# Designing a nanobody against an integron gene cassette protein

The target is an integron gene cassette protein from Pseudomonadota, possibly just one domain of it.

Target sequence: MQVSVLVILFRGRERITIHDDSIKAWSELVQFVDASWSDSHATAQICPPTAEEERIQLFFSETGASYILGEADISALAARVLPMKD

Starting nanobody, numbered sequentially along the chain: QVQLVESGGGSVQAGGSLRLSCAASGSISSLKTVGWFRQAPGKEREGVAALMTRFGPTYYADSVKGRFTVSLDNAKNTVYLQMNSLKPEDTALYYCAAKKTMNSHTLEEGEYDYWGQGTQVTVSA

Computed backbone of the complex, before any changes:
Amino acid sequence: MQVSVLVILFRGRERITIHDDSIKAWSELVQFVDASWSDSHATAQICPPTAEEERIQLFFSETGASYILGEADISALAARVLPMKD
Amino acid sequence: QVQLVESGGGSVQAGGSLRLSCAASGSISSLKTVGWFRQAPGKEREGVAALMTRFGPTYYADSVKGRFTVSLDNAKNTVYLQMNSLKPEDTALYYCAAKKTMNSHTLEEGEYDYWGQGTQVTVSA
């Protein structure tokens, strides 16, 4: 059972989210950047680039935040939980 | 179990062009990022360009922006580095590398798990 994991470090806090696939994880990253744009002093006065990739790149370079998006196999954990939820 | 094989290196005069290829084989469906790195004699290896395979975003070192273009041919599982307006400073051993993640530090070599053998690019004045 593969899931996509997104980890964002912003303002010294870790945000960890789990998604069905990398498309959904990337969409969450875009939404995070867009929601944080006006709240971050580093980016609040900059017009966000229209291109999503450019907008993400600028946000992380200006704010000092970081992210990682990868895959994880949760089969062992899912086996401990899923049968109990029938 | 990913194998990366670079090709297309060679010698060219300043102002010339070369196209490097990185052919990927093995368990390549899990790769999310492919990057090009280079190491000039006496220097540390540095990131040059990278591409995220699923969505197509590209990244470039400032020293190569506007001159180099990275691209992907999904049908051939091959990533290209088109190098135009070459300078003697571009002389280096060029490596293809890949990883199973995307991250905000796309041009940092420590994040890459799979590496090719390298192909030499020599640019004469």
């Amino acid at each position: 059972m593969q899931v996509s994991v997104l980890v964002i470090l912003f303002r010294g806090r870790e945000r960890i989210t789990i998604h069905d696939d990398s498309i959904k994880a990337w969409s969450e990253l875009v939404q995070f950047v867009d929601a944080s744009w006006s709240d971050s002093h580093a980016t609040a006065q900059i017009c966000p680039p229209t291109a999503e990739e450019e907008r993400i790149q600028l946000f992380f370079s200006e704010t000092g935040a970081s992210y990682i998006l990868g895959e994880a196999d949760i089969s062992a954990l899912a086996a401990r939980v899923l049968p109990m939820k029938d | 179990q990913v194998q990366l094989v670079e090709s297309g290196g060679g010698s060219v005069q300043a102002g010339g062009s070369l196209r490097l290829s990185c052919a990927a084989s093995g368990s390549i469906s899990s790769l999310k990022t492919v990057g090009w790195f280079r190491q000039a004699p006496g220097k540390e290896r540095e990131g040059v360009a990278a591409l995220m395979t699923r969505f197509g975003p590209t990244y470039y070192a400032d020293s190569v922006k506007g001159r180099f273009t990275v691209s992907l041919d999904n049908a051939k599982n091959t990533v290209y580095l088109q190098m135009n307006s070459l300078k003697p400073e571009d002389t280096a051993l060029y490596y293809c590398a890949a990883k199973k993640t995307m991250n905000s530090h796309t041009l940092e070599e420590g994040e890459y798990d799979y590496w090719g053998q390298g192909t030499q690019v020599t640019v004469s004045a």

Every structure and binding outcome here is a computed prediction, with no affinity measurement behind it.

## CDR3 and the target's strand

How does the starting nanobody respond to P57D, T101Y and N103R together?

Prediction: The mutant is far less likely to bind, and the model cannot place it reliably. In the starting design, the binder's Pro57, in CDR2, rests against Glu53 on a target helix, while Thr101 and Asn103, in CDR3, both touch Ile68 on a target strand. Aspartate could repel Glu53, and two much larger side chains could crowd Ile68, but their effects cannot be separated. The starting design remains the current lead.

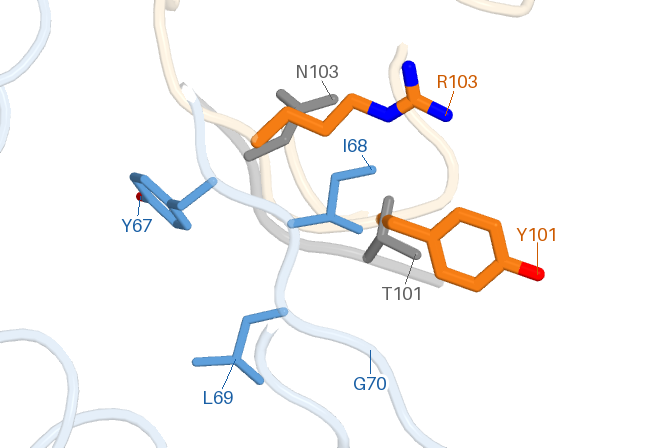
T101Y and N103R near target Tyr67, Ile68, Leu69 and Gly70, with old side chains in gray, new ones in orange and target residues in blue. Dashes in these pictures mark polar contacts in a single prediction; the description keeps to bonds found in a majority of the models.

What happens with N103T and S104N?

Prediction: The modelled interaction gets stronger. The binder's Thr103 keeps the contact with target Ile68 and adds a hydrogen bond to Tyr67. Like the serine before it, Asn104 sits against target Phe60, Ser66 and Tyr67. Serine's backbone-to-backbone bond with Tyr67 is gone, but asparagine hydrogen-bonds to the backbones of both Tyr67 and Ala65. Its longer reach may suit this stretch of exposed backbone, although neither mutation can take sole credit. This mutant becomes the current lead.

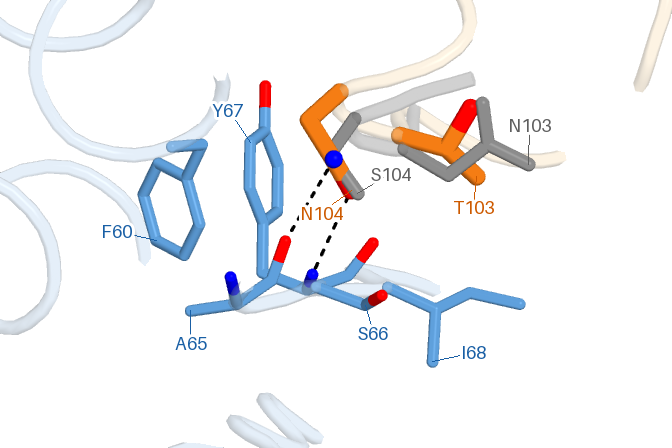
S104N and N103T beside target Phe60, Ala65, Ser66, Tyr67 and Ile68.

What do K100E and T103W do to the current lead?

Prediction: The pair is expected to hurt badly, and no dependable complex emerges. The binder's Lys100 only grazes target Gly70, whereas Thr103 bonds to Tyr67 and touches Ile68. Tryptophan may be too bulky for that spot, and the charge reversal at 100 may also contribute. Neither mutation is kept.

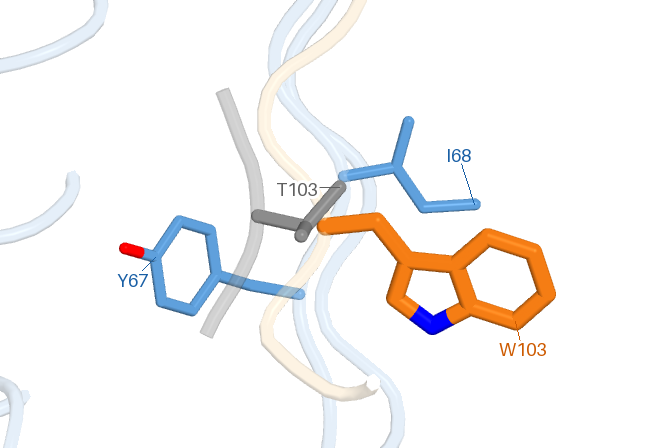
T103W beside target Tyr67 and Ile68.

How does N104I fare?

Prediction: The mutant is predicted to bind far worse, with no convincing position on the target. Isoleucine is close to asparagine in size, and a hydrophobic group might seem a natural partner for target Phe60. Its side chain, however, cannot hydrogen-bond to the backbone of Ala65 or Tyr67, which suggests that polar contacts matter here. Asn104 stays.

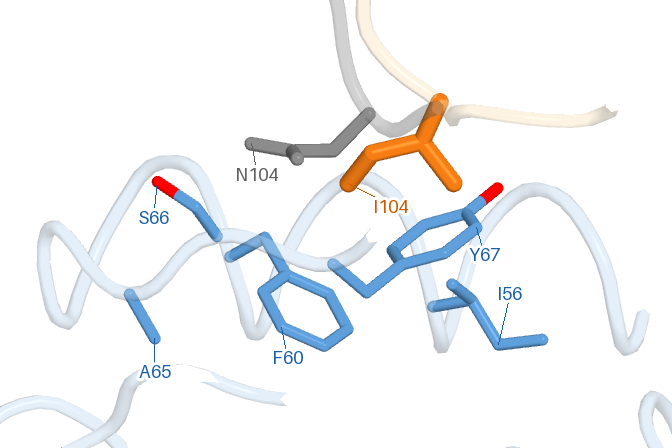
N104I laid onto the earlier design's pose, near target Ile56, Phe60, Ala65, Ser66 and Tyr67.

What is the effect of H105R?

Prediction: By the model, the mutant is more likely to bind. The binder's residue 105 only brushes target Ser66, whether it is histidine or arginine. Arginine is longer and more reliably charged, but the contacts do not explain the gain. Arg105 joins the current lead.

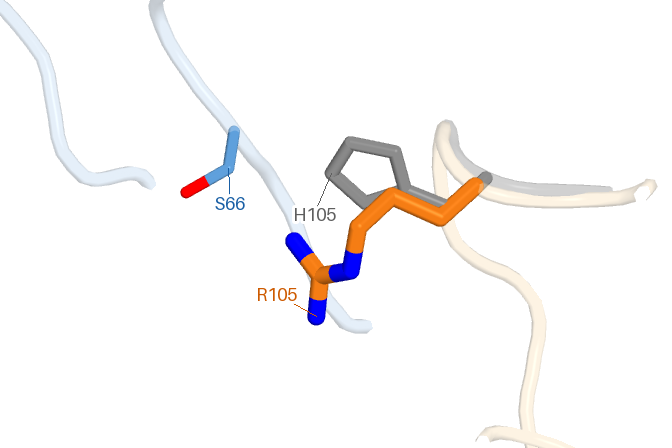
H105R near target Ser66.

What about N104Y?

Prediction: The modelled interaction gets much weaker, and the binder's placement becomes uncertain. Tyrosine can form hydrogen bonds, but its hydroxyl lies at the far end of a large ring. It probably cannot fit against target Phe60 and Ser66 while reaching the backbone groups that asparagine uses. The current lead is unchanged.

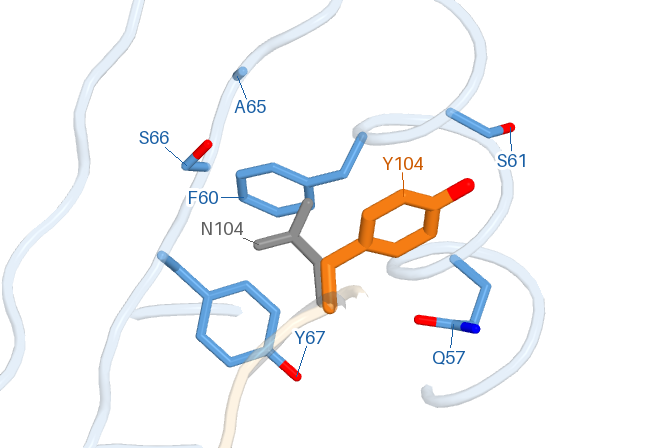
N104Y among target Gln57, Phe60, Ser61, Ala65, Ser66 and Tyr67.

What follows from combining M102L with N104I?

Prediction: This mutant is far less likely to bind, by the model, which finds no reliable arrangement for it. The binder's Met102 touches both Trp26 on a target helix and Leu69 on the strand, and pairs its backbone with that of Leu69. Leucine is also hydrophobic, though shorter and branched. Since N104I causes a large loss by itself, the result says little about leucine at 102. Both are discarded.

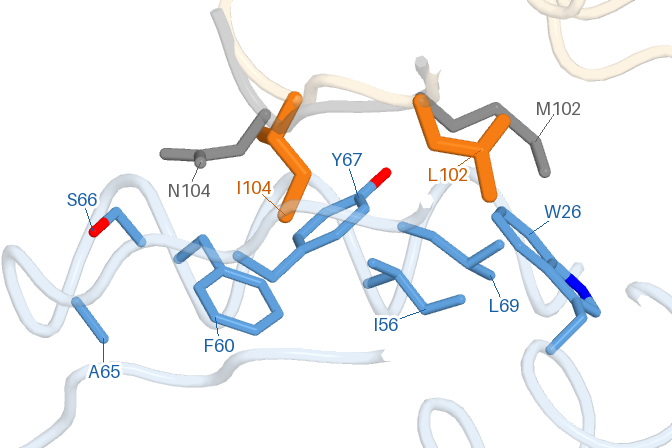
N104I and M102L laid onto the earlier design's pose, with target Trp26, Ile56, Phe60, Ala65, Ser66, Tyr67 and Leu69.

## CDR2 on the helices, CDR3 on the strand

How do Y59D and T103Y change the picture?

Prediction: The mutant is predicted to bind much worse and has no well-defined complex. In the current lead, the binder's Tyr59 lies against Gln57 on a target helix, and aspartate would replace that broad ring with a small charged group. Tyrosine at 103 again puts a large residue next to target Tyr67 and Ile68. Arginine, tryptophan and tyrosine there all accompany large losses, which hints at limited room, though each comes with other mutations. Neither change is carried forward.

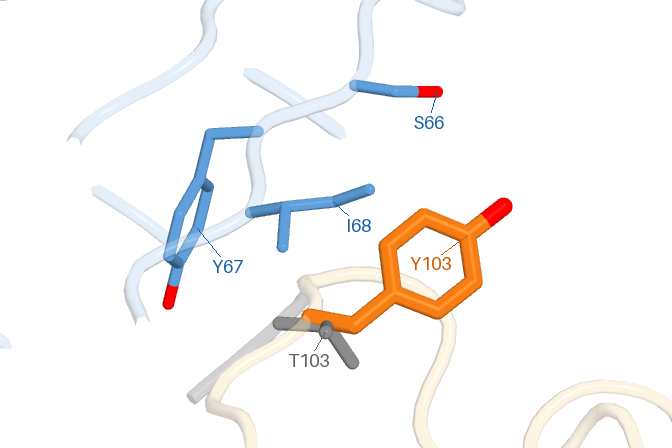
T103Y beside target Ser66, Tyr67 and Ile68.

What happens when R54W accompanies N104I?

Prediction: The combination is expected to hurt severely, leaving the model without a trustworthy complex. The binder's Arg54 leans on target Ile23, and tryptophan could in principle offer that residue a hydrophobic surface. However, N104I removes the amide that bonds to target Ala65 and Tyr67 and is enough to account for the outcome. Tryptophan's own effect is unknown, and both mutations are dropped.

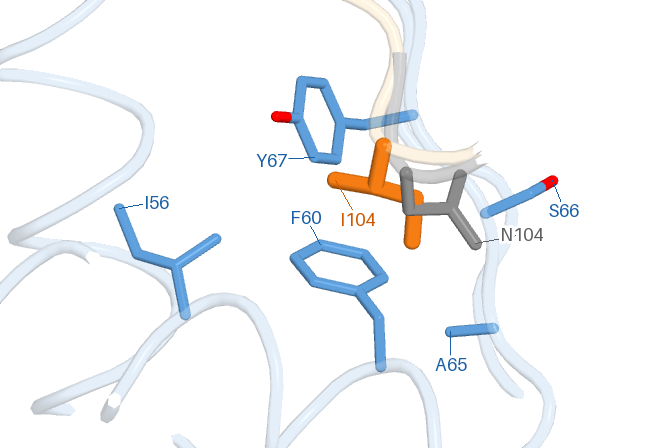
N104I laid onto the earlier design's pose, beside target Ile56, Phe60, Ala65, Ser66 and Tyr67.

What do K99A, T101I and T106A do together?

Prediction: The mutant is predicted to bind better. Binder positions 99 and 106 have no lasting contact with the target before or after. Ile101 touches target Ile68 as threonine did, now with a wholly hydrophobic side chain.

Contacts also shift elsewhere. The binder's Lys32, in CDR1, gains a contact with target Gly70, the Gly56 backbone bonds to target Glu53, and Pro57 reaches target Gln57. Meanwhile, binder Met52 and Thr103 lose their packing against target Trp26 and Ile68, respectively. The binder may be settling a little differently, and no single mutation can be credited. All three enter the current lead.

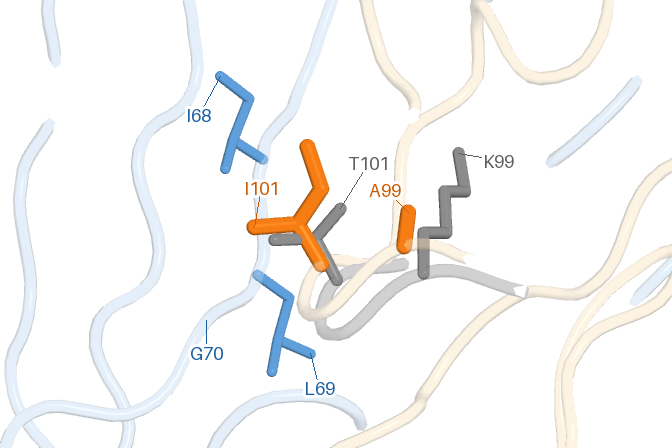
T101I and K99A near target Ile68, Leu69 and Gly70.

How does T103N, a return to the starting residue, fare?

Prediction: The modelled interaction gets weaker. In the current lead, Thr103 hydrogen-bonds to the backbone of target Tyr67. Asparagine touches Ile68 instead and loses that bond. Polarity alone therefore seems insufficient, and the position of threonine's hydroxyl, close to the main chain, probably matters. Thr103 is retained.

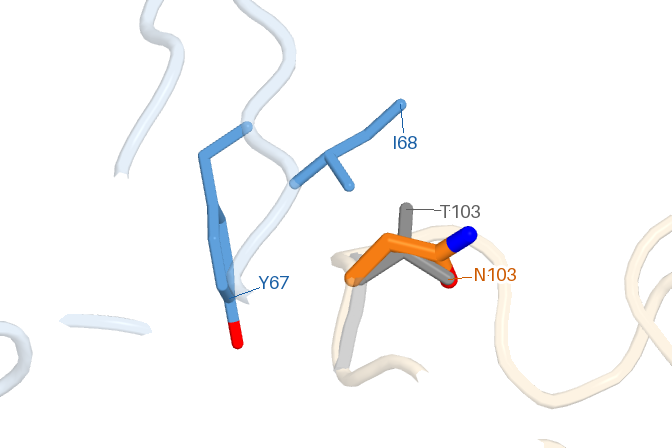
T103N beside target Tyr67 and Ile68.

What is the result of R54K, F55W and G56K in CDR2?

Prediction: The three together are expected to hurt. The binder's Arg54 by now hydrogen-bonds to target Ser22 as well as touching Ile23, while lysine only skims both. Trp55 covers the same target residues as phenylalanine: Ser22, Ile23 and Trp26. Lys56 loses glycine's backbone bond to target Glu53 and forms no lasting salt bridge in exchange, and binder Pro57 loses its contact with target Gln57. The missing hydrogen bonds are a plausible cause, though the mutations are not tested separately. None is kept.

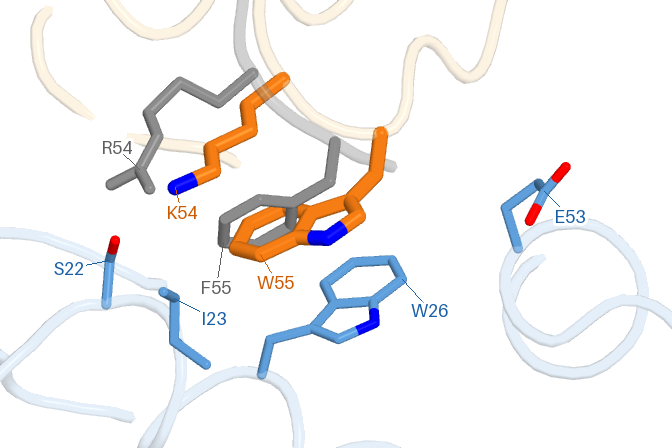
F55W and R54K near target Ser22, Ile23, Trp26 and Glu53.

What does T103V do?

Prediction: The mutant is less likely to bind, by the model. Valine has nearly the shape of threonine, with a methyl in place of the hydroxyl. Like asparagine, it touches target Ile68 but makes no bond to the Tyr67 backbone. This close comparison suggests that the hydrogen bond is worth more than the extra packing. Thr103 stays.

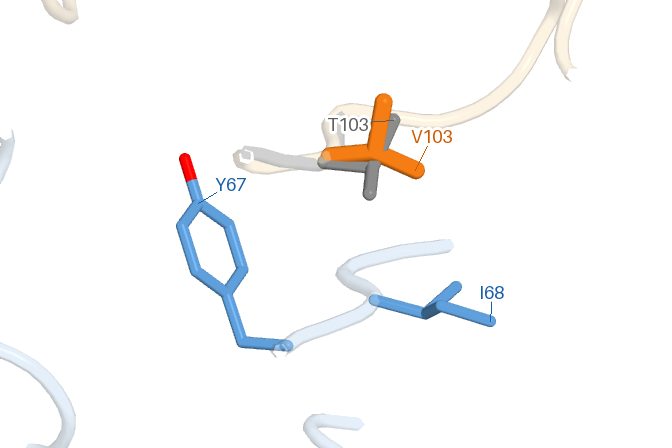
T103V beside target Tyr67 and Ile68.

How do P57G and I101T affect the current lead?

Prediction: The modelled interaction stays about the same. The binder's Pro57 now lies against target Trp26, Glu53 and Gln57, whereas glycine only grazes the last two. The backbone of binder Gly56 switches its hydrogen bond from Glu53 to Gln57, perhaps offsetting the lost packing. Thr101 touches target Ile68 just as isoleucine does. Both positions seem to allow some variation, though opposing effects could cancel. The current lead keeps Pro57 and Ile101.

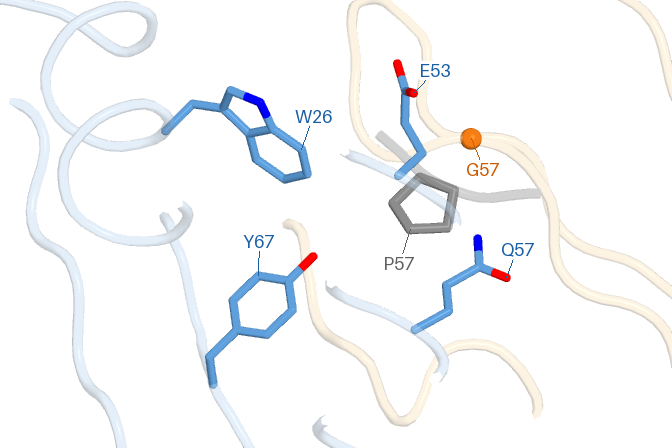
P57G near target Trp26, Glu53, Gln57 and Tyr67.

## The CDR3 loop

What happens with N104P?

Prediction: The mutant is predicted to bind far worse, and its position on the target is unresolved. Proline has neither a polar side chain nor a backbone NH to offer target Ala65 and Tyr67. Its ring may also bend the loop away from the strand. Asn104 remains.

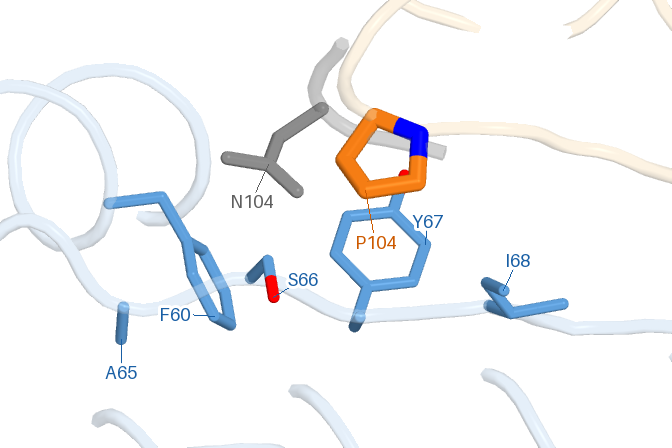
N104P laid onto the earlier design's pose, with target Phe60, Ala65, Ser66, Tyr67 and Ile68.

What comes of F55P, G56K and N104V together?

Prediction: The modelled interaction gets far weaker, with no credible complex. Proline removes the binder's aromatic ring from target Ser22, Ile23 and Trp26. Lysine replaces the flexible glycine whose backbone bonds to target Glu53. Valine, like isoleucine, has no side-chain group to bond with target Ala65 or Tyr67. Any of these could contribute, and all are set aside.

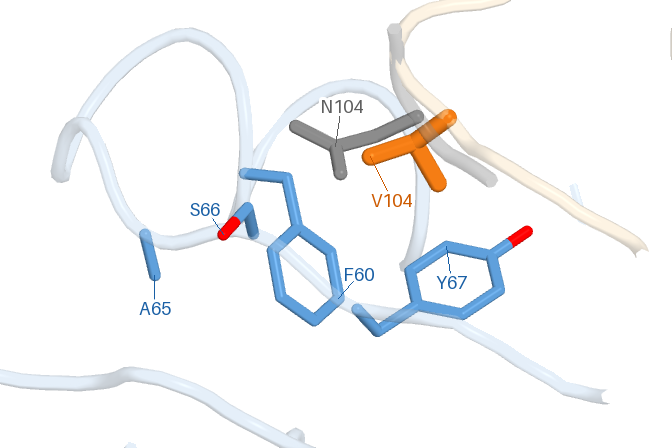
N104V laid onto the earlier design's pose, beside target Phe60, Ala65, Ser66 and Tyr67.

What is the effect of K100S?

Prediction: The mutant is about as likely to bind as the current lead. The binder's Lys100 only brushes target Leu69 and Gly70, and serine brushes Gly70 alone. A positive charge here thus seems dispensable. The earlier loss with K100E and T103W probably comes from the tryptophan or the added negative charge. Lys100 is kept.

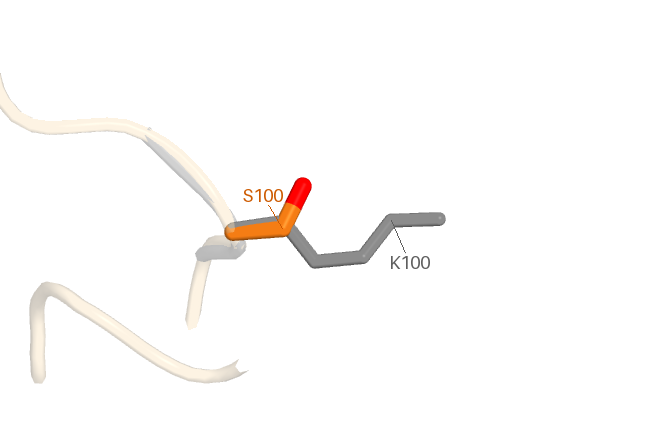
K100S, with no target residue close enough to be drawn.

## What this target wants from a binder

The best design overall carries K99A, T101I, N103T, S104N, H105R and T106A, all in CDR3. It is predicted to bind far better than the starting nanobody, and its interface is modelled with confidence.

Final sequence: QVQLVESGGGSVQAGGSLRLSCAASGSISSLKTVGWFRQAPGKEREGVAALMTRFGPTYYADSVKGRFTVSLDNAKNTVYLQMNSLKPEDTALYYCAAAKIMTNRALEEGEYDYWGQGTQVTVSA

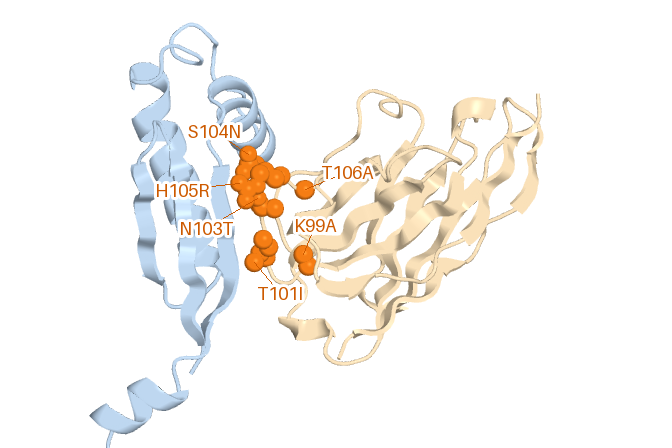
The whole final complex, with the target in pale blue, the binder in pale orange and the side chains that differ from the start as orange spheres.

The predictions favor a CDR3 that hydrogen-bonds to the backbone of the target's strand. The clearest preferences are for threonine at binder position 103, bonding to target Tyr67, and a compact polar residue at 104, where asparagine bonds to Ala65 and Tyr67. Next to them, binder Met102 pairs its backbone with target Leu69 and touches Trp26, while isoleucine or threonine at 101 meets target Ile68. Arginine is favored over histidine at 105, for reasons the contacts leave open.

On the target's helices, the favored design keeps binder Arg54 bonded to Ser22 and aromatic Phe55 against Ile23 and Trp26. The backbones of binder Gly56 and Thr58 bond to target Glu53 and Gln57, respectively, with Pro57 and Tyr59 packing alongside. In CDR1, Lys32 forms a salt bridge with target Glu71. These features are less firmly established, since none is changed on its own.

The predictions argue against isoleucine, tyrosine or proline at binder position 104, and against valine or asparagine at 103. Bulky residues at 103 also look risky. Along this strand, the model favors small, well-placed polar groups over added hydrophobic bulk.